Q: The target is a Sel1 repeat family protein from Polychytrium aggregatum.
Target sequence: MAQFHLAECYRNGLGVDQDHAKAVELYRSLADRGIPQAQVALGRCYESGEGVEQDYNTTIEWYSKAADQGSED
Starting nanobody, with both chains numbered sequentially: DVQLQASGGGSVQAGGSLRLSCVASQNISNFPVLGWYRQVPGSQRERVALIFVAPPLLAGSVEGRFTISRDNAKNSIYLQMNNLKPEDSAVYYCRAVSDEPYWGQGTQVTVSS

Backbone model:
Amino acid sequence: MAQFHLAECYRNGLGVDQDHAKAVELYRSLADRGIPQAQVALGRCYESGEGVEQDYNTTIEWYSKAADQGSED
Amino acid sequence: DVQLQASGGGSVQAGGSLRLSCVASQNISNFPVLGWYRQVPGSQRERVALIFVAPPLLAGSVEGRFTISRDNAKNSIYLQMNNLKPEDSAVYYCRAVSDEPYWGQGTQVTVSS
């Protein structure tokens, strides 16, 4: 999860200049690959408008994808 | 380490009602999503209902018949199932997502025609 930790660094300005938009970009890459932690993190970004414009519909889409993980057993 | 305990399943005739309950081992008020999934043997778990801070999302096949609700004081969510049909027969699983997703143990619902 090195890329997820990098996204957290950009979100918090740890070791890099804080860049919420860059954090979102990294979360989106992980979320597209099905990483549930990133799908939740991206959903929270859209819920709060951090690094993206607030969008509750997009929030629900990402939260739903995270919730659907592992339903194929 | 979130534990979810689902209950309230059972056998009922078509057209009947059941209420499922799910109790979480910790505070759920900040969980982004909670919900219910169901599974028949040999199939994938399918989404039945999700509840967020905003309005709930119901599967089309249960819309108008099922209602999901949450009681944060009791760390619980509920699924009210009305006008049950034989195709609703399945094992129902409580679902919670915090930083990671968690499943509860299933509760069997059997609807006889």
Structures and outcomes alike are computed, not measured: each effect comes from comparing how a structure prediction model scores the interfaces. The first mutant combines P32A in CDR1 with V53R and A54R in CDR2. How does it fare against the starting sequence?

A: It ranks higher, and becomes the parent sequence. In CDR2, Val53 only grazes the target's Glu47 and Ala54 has no steady contact. Their replacements do much more: Arg53 and Arg54 each form a salt bridge with Glu47, and Arg54 also packs against the target's Tyr56 and hydrogen-bonds to it. In CDR1, Ala32 keeps the contact with the target's Tyr63 but loses the one Pro32 makes with Arg44. The likely gain is positive charge placed beside an acidic residue, even though Arg53 also sits near the like-charged Arg44. The three replacements come together, so their shares are unknown.

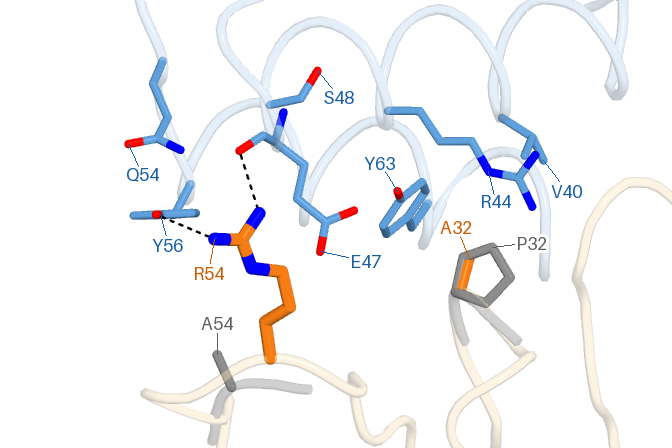
Close-up of P32A and A54R, with the old side chains in gray, the new ones in orange and target residues including Arg44, Glu47, Tyr56 and Tyr63 in blue. Throughout, dashed lines are the polar contacts of just the one model drawn; some don't hold up in repeat predictions, and the text doesn't count them.

Q: Next, V33I in CDR1, L58N in CDR2 and S98G in CDR3 go into that parent together. What happens?

A: This mutant scores below the parent sequence, which stays in place. Ile33 keeps the contacts of Val33, resting on the target's Tyr63 and Ala67. Position 58 has no steady target contact with either residue. Ser98 lightly touches the target's Val40 and Arg44, while Gly98 reaches only Val40. Nearby, the binder's Leu57 even gains a contact with Ile60. These small shifts don't really explain the drop, and nothing here separates the three replacements.

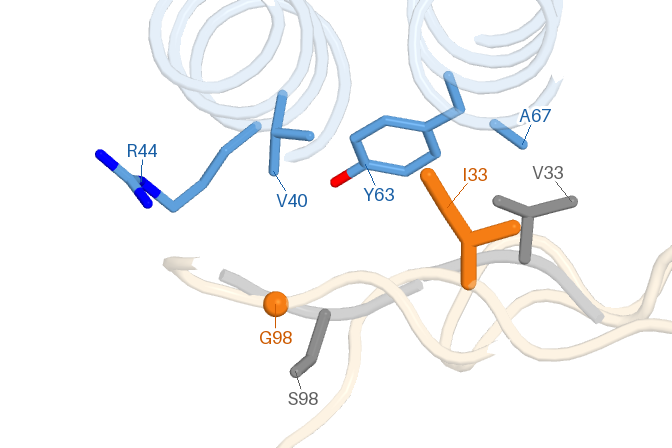
Close-up of V33I and S98G, with the target's Val40, Arg44, Tyr63 and Ala67.

Q: What if three neighbours in CDR2 change at once: F52L, R53P and R54Y?

A: Binding is predicted to weaken greatly, so the parent sequence is kept. In the parent, Phe52 packs against the target's Ile60 and Tyr63, while Arg53 and Arg54 hold Glu47 through salt bridges. The model finds no trustworthy placement for the mutant, so its new contacts can't be read. One plausible factor is charge: proline and tyrosine can't replace the two salt bridges. The loss can't be pinned on any single replacement.

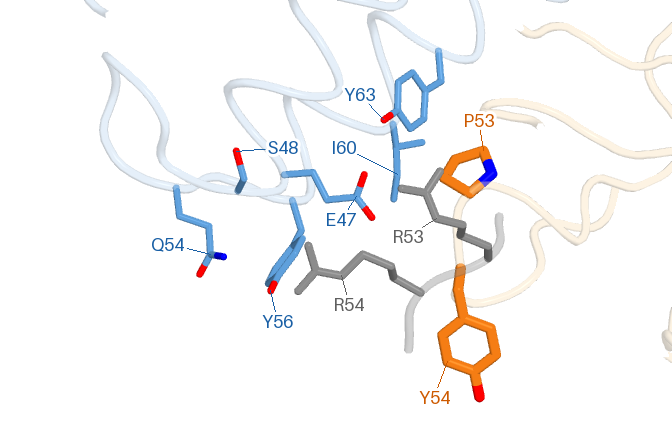
Close-up of R53P and R54Y, with target residues including Glu47, Tyr56, Ile60 and Tyr63.

Q: Consider L50F, at the start of CDR2, together with L58N further along the same loop.

A: The pair ranks lower than the parent sequence, which doesn't change. Leu50 packs against the target's Ser64 and Ala67; Phe50 keeps only Ala67, and the binder's Val33 loses its own contact with Ala67. There are gains too: Pro55 now meets Tyr56 and Ile60, and Glu100 hydrogen-bonds to Gln37. Position 58 stays out of contact. Perhaps the bulkier aromatic ring suits this spot less well than leucine, but L58N is present as well, so that remains a guess.

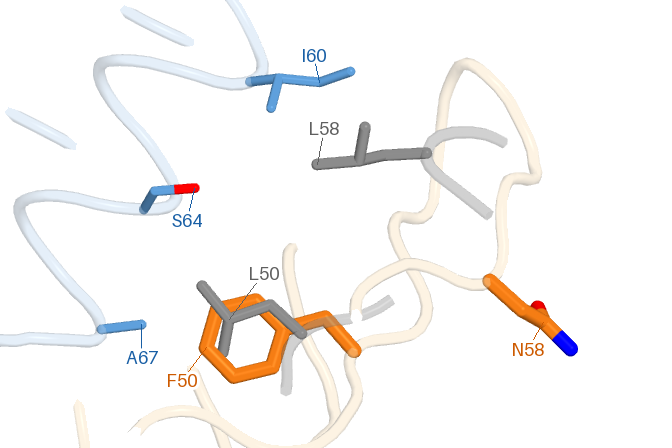
Close-up of L50F and L58N, with the target's Ile60, Ser64 and Ala67.

Q: Now a single replacement in CDR3, V97L, which adds a little greasy bulk. Does it help?

A: No, it is predicted to weaken binding, and the parent sequence stands. The result is instructive because the new side chain touches more of the target: Val97 packs against Ala67 alone, whereas Leu97 reaches Val40, Ala66 and Ala67. Meanwhile the binder's Leu50 loses its contact with Ala67. The larger side chain may be crowding its neighbour, so that a local gain is paid for next door.

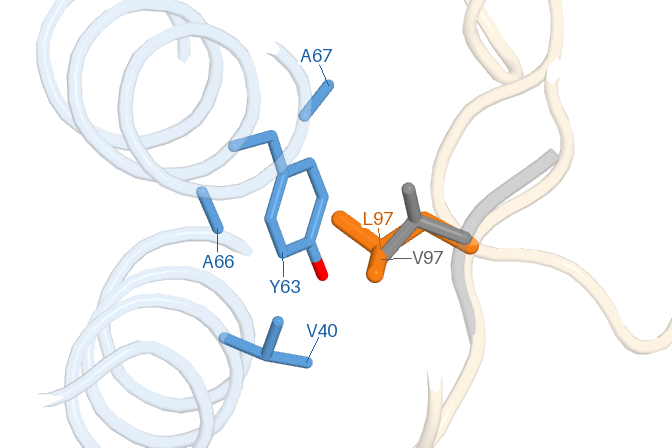
Close-up of V97L, with the target's Val40, Tyr63, Ala66 and Ala67.

Q: And L50V in CDR2 with V97I and S98T in CDR3?

A: This mutant scores far below the parent sequence, which is retained. In the parent, Leu50 covers the target's Ser64 and Ala67, Val97 rests on Ala67, and Ser98 lightly touches Val40 and Arg44. With all three replaced, the model gives no placement firm enough to read contacts from. The shorter side chain at position 50 may fill the surface less well, but the trial can't separate that from the two CDR3 changes.

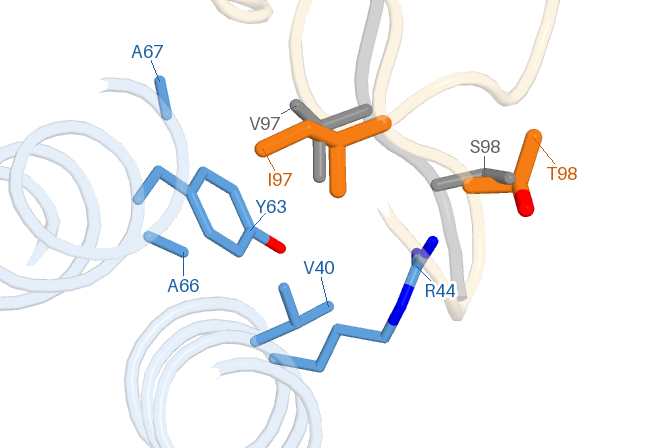
Close-up of V97I and S98T, with the target's Val40, Arg44, Tyr63, Ala66 and Ala67.

Q: Next is P56A, alone, in the middle of CDR2.

A: It ranks above the parent sequence and replaces it. Pro56 has no steady contact, while Ala56 packs against the target's Tyr56. The neighbouring Leu57 benefits too, now meeting Glu47, Thr59 and Ile60. Against that, Leu50 loses Ala67, and Arg54 no longer packs on Tyr56, though it keeps its hydrogen bond there. A smaller side chain may let this stretch of the loop sit closer to the target.

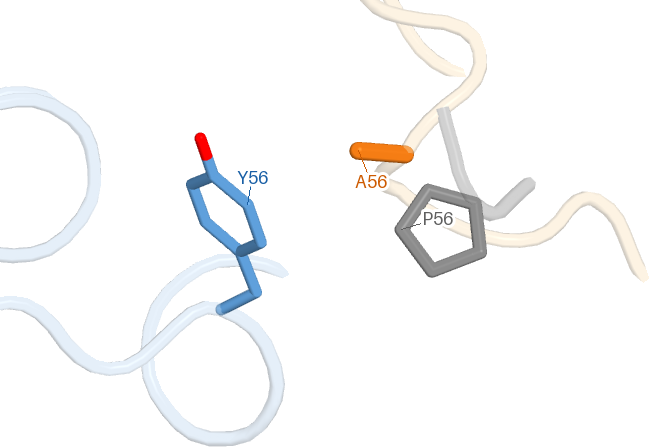
Close-up of P56A, with the target's Tyr56.

Q: On that new parent, try N30R in CDR1 with F52A in CDR2.

A: The pair is predicted to strengthen binding and is carried forward. Position 30 only skims the target's Arg44, before and after. Ala52 keeps the contact with Tyr63 but gives up the one Phe52 has with Ile60. Around it, Arg47 now packs on Ser64, Leu50 regains Ala67, and Arg53 packs on Glu47. The costs are Arg54's packing and salt bridge with Glu47, and Ala56's contact with Tyr56. Removing a bulky ring may give the neighbours room, though the two replacements aren't tested apart.

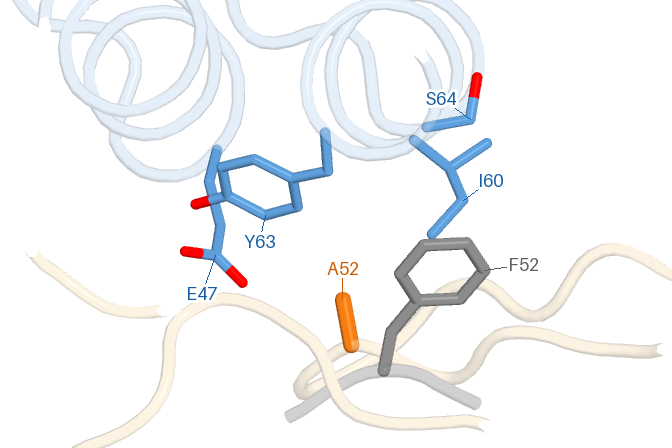
Close-up of F52A, with the target's Glu47, Ile60, Tyr63 and Ser64.

Q: What about A32V in CDR1 together with R54Y in CDR2?

A: It scores below the parent sequence, so neither replacement is kept. Val32 touches more than Ala32 does, adding the target's Val40 and Arg44 to Tyr63. Tyr54 still packs against Tyr56 but loses the hydrogen bond that Arg54 makes with it. Elsewhere, Ala52 gains Ile60 and Arg53 loses its packing on Glu47. Losing a polar link at position 54 could outweigh the added greasy contact, but the trial doesn't isolate it.

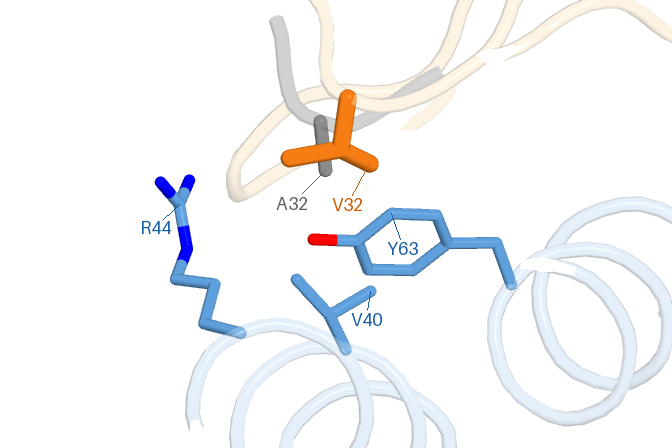
Close-up of A32V, with the target's Val40, Arg44 and Tyr63.

Q: V97L returns on this newer parent, now paired with E100T, also in CDR3. Is the answer different?

A: This pair also ranks lower, and the parent sequence holds. Leu97 again spreads from Ala67 to Val40 and Ala66 as well. Position 100 has no steady target contact, whether glutamate or threonine. Since V97L alone also lowers the ranking in the earlier background, it is the likelier cause here, with extra bulk again the suspect.

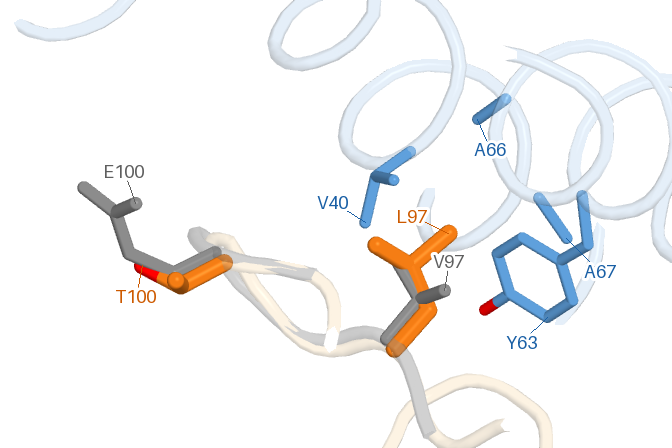
Close-up of V97L and E100T, with the target's Val40, Tyr63, Ala66 and Ala67.

Q: Three replacements that trim side chains: V33A in CDR1, P55G in CDR2 and P101G in CDR3.

A: Together they rank above the parent sequence and become the new one. Ala33 keeps the contact with the target's Tyr63. Gly55 gives up Pro55's packing on Tyr56 and only brushes Ile60, and position 101 has no steady contact either way. In exchange, Leu50 now also meets Tyr63, and Ala52 also meets Ile60. Arg53, however, loses its packing on Glu47 and lies near the like-charged Arg44. Smaller side chains may let Leu50 and Ala52 settle in more closely; which of the three matters is unknown.

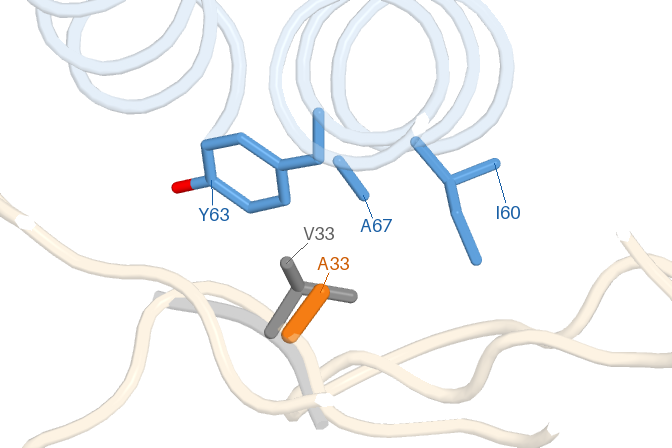
Close-up of V33A, with the target's Ile60, Tyr63 and Ala67.

Q: Now L50V and A52Y in CDR2, with R95L in CDR3.

A: Binding is predicted to weaken greatly, and the parent sequence remains. There, Leu50 packs on the target's Tyr63, Ser64 and Ala67, Ala52 on Ile60 and Tyr63, and the side chain of Arg95 hydrogen-bonds to the backbone of Ala67 and Gln69. No reliable placement emerges for the mutant. Leucine can't make arginine's hydrogen bonds, which may be part of the loss, but the other two replacements could contribute as well.

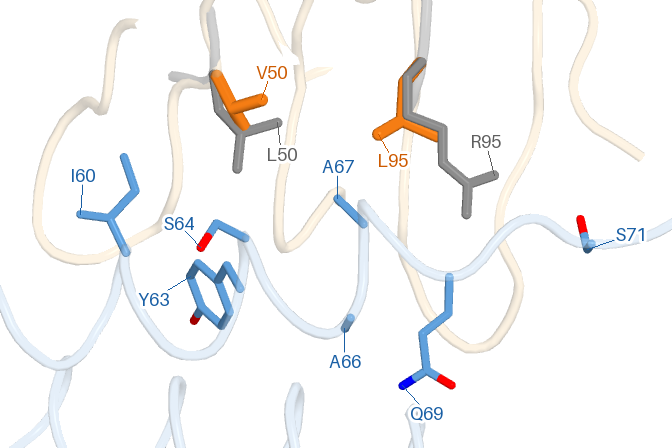
Close-up of R95L and L50V, with the mutant laid onto the earlier design's pose and target residues including Tyr63, Ser64, Ala67 and Gln69.

Q: Position 50 again, this time by itself: L50Y.

A: It scores far below the parent sequence, which is unchanged. This one replacement is enough to leave the model without a dependable placement, so the contacts of Tyr50 can't be described. What is at stake is Leu50's packing on the target's Tyr63, Ser64 and Ala67. A larger, more polar ring seems a poor substitute for leucine here.

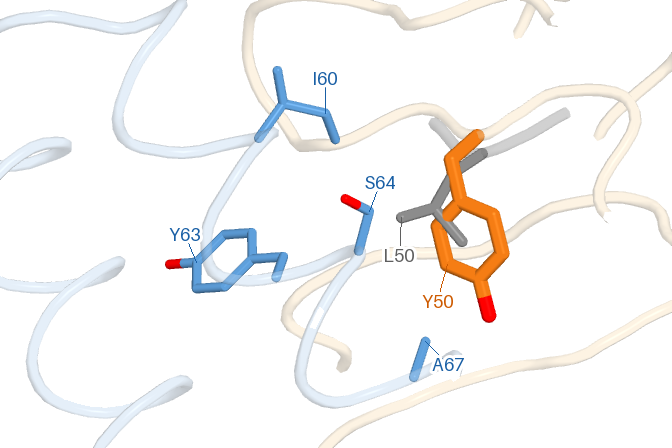
Close-up of L50Y, with the target's Ile60, Tyr63, Ser64 and Ala67.

Q: L50V once more, now with R95I and G101I in CDR3?

A: The mutant ranks far lower, and the parent sequence stays. This time the contacts are readable. Val50 keeps Ser64 and gains Ile60 but loses Tyr63 and Ala67. Ile95 merely brushes Ala67, without Arg95's hydrogen bonds to the target's backbone, and Tyr37 loses its hydrogen bond to the backbone of Ala67. Ile101 does gain packing on Gly70. The likeliest reason is that greasy contact doesn't make up for lost hydrogen bonds, though the shares of the three remain unresolved.

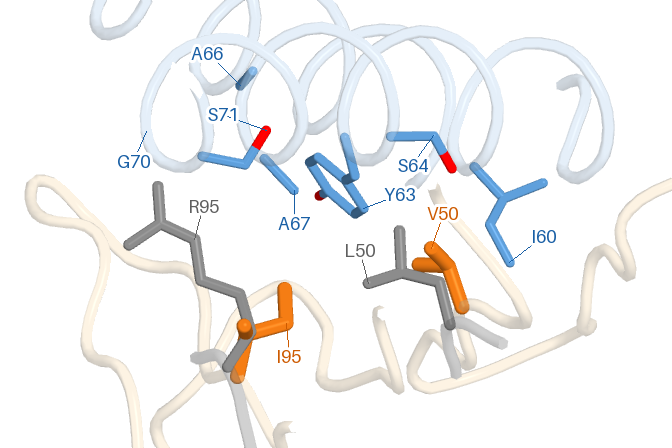
Close-up of L50V and R95I, with target residues including Ile60, Ser64, Ala67 and Gly70.

Q: Next, L58Y in CDR2 with V97L and D99G in CDR3.

A: The score is about level with the parent sequence, which is kept. Tyr58 has no steady contact, just like Leu58. Leu97 widens its reach from Ala67 to Val40, Tyr63 and Ala66, while Leu50 loses Ala67. Asp99 only skims the target's Gln37, and Gly99 skims Gln37 and Val40. Arg53 regains packing on Glu47. Gains and losses may simply offset each other, so V97L isn't visibly costly in this company.

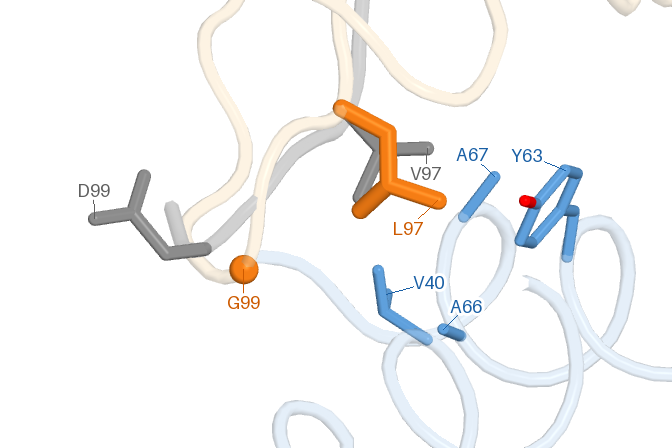
Close-up of V97L and D99G, with the target's Val40, Tyr63, Ala66 and Ala67.

Q: And L58Y with E100T?

A: There is no real change in rank, and the parent sequence is again retained. Neither position has a steady target contact before or after, which fits the flat result. The one gain is Arg53 packing on Glu47.

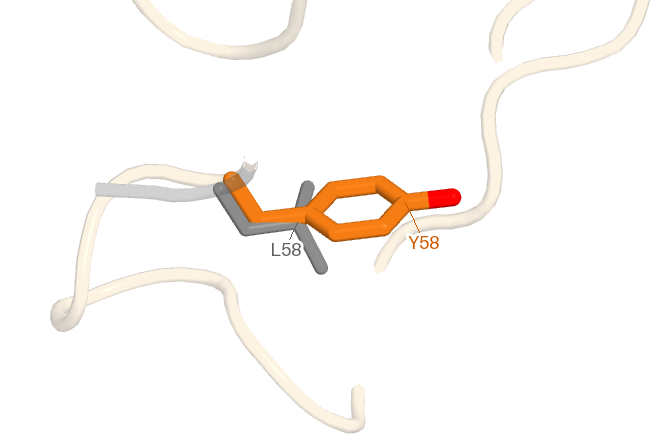
Close-up of L58Y, with no target residue near enough to be drawn.

Q: Which sequence is best overall, and how does it compare with the start?

A: The best is the parent that took on V33A, P55G and P101G. It ranks far above the starting sequence, and its modelled interface is confident, though whether it really binds is unknown.
Best sequence: DVQLQASGGGSVQAGGSLRLSCVASQNISRFAALGWYRQVPGSQRERVALIARRGALLAGSVEGRFTISRDNAKNSIYLQMNNLKPEDSAVYYCRAVSDEGYWGQGTQVTVSS

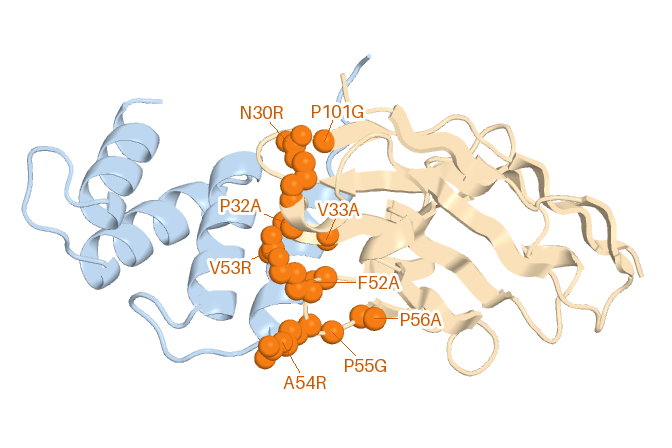
The whole final complex, with the target in pale blue, the binder in pale orange and the side chains that differ from the start as orange spheres.

Q: So what does this target want from a binder?

A: The predictions favor leucine at position 50, packed on the target's Tyr63, Ser64 and Ala67. Tyrosine alone is far worse there, and phenylalanine and valine appear only in mutants that rank lower. They also favor arginine at 95, whose side chain holds the backbone of Ala67 and Gln69; both greasy substitutes fail badly, though always alongside L50V.

Around Glu47 and Tyr56, arginines at 53 and 54 suit the acidic and polar surface. In the final model Arg53 carries the salt bridge to Glu47 and Arg54 the hydrogen bond to Tyr56. Small residues look favorable at 32, 33, 52, 55 and 56, but only P56A is tested alone. At 97, valine is the safer choice: leucine touches more yet lowers the ranking in two of three trials, and is neutral in the third.

Tyr37 and Arg47, which bond to Asp68, and Trp103, which packs on Gly70, also belong to the interface but are never varied. Positions 58 and 100 seem to offer little. Above all, avoid judging a replacement by its own added contacts: bulk that gains a touch in one place can cost a better one beside it.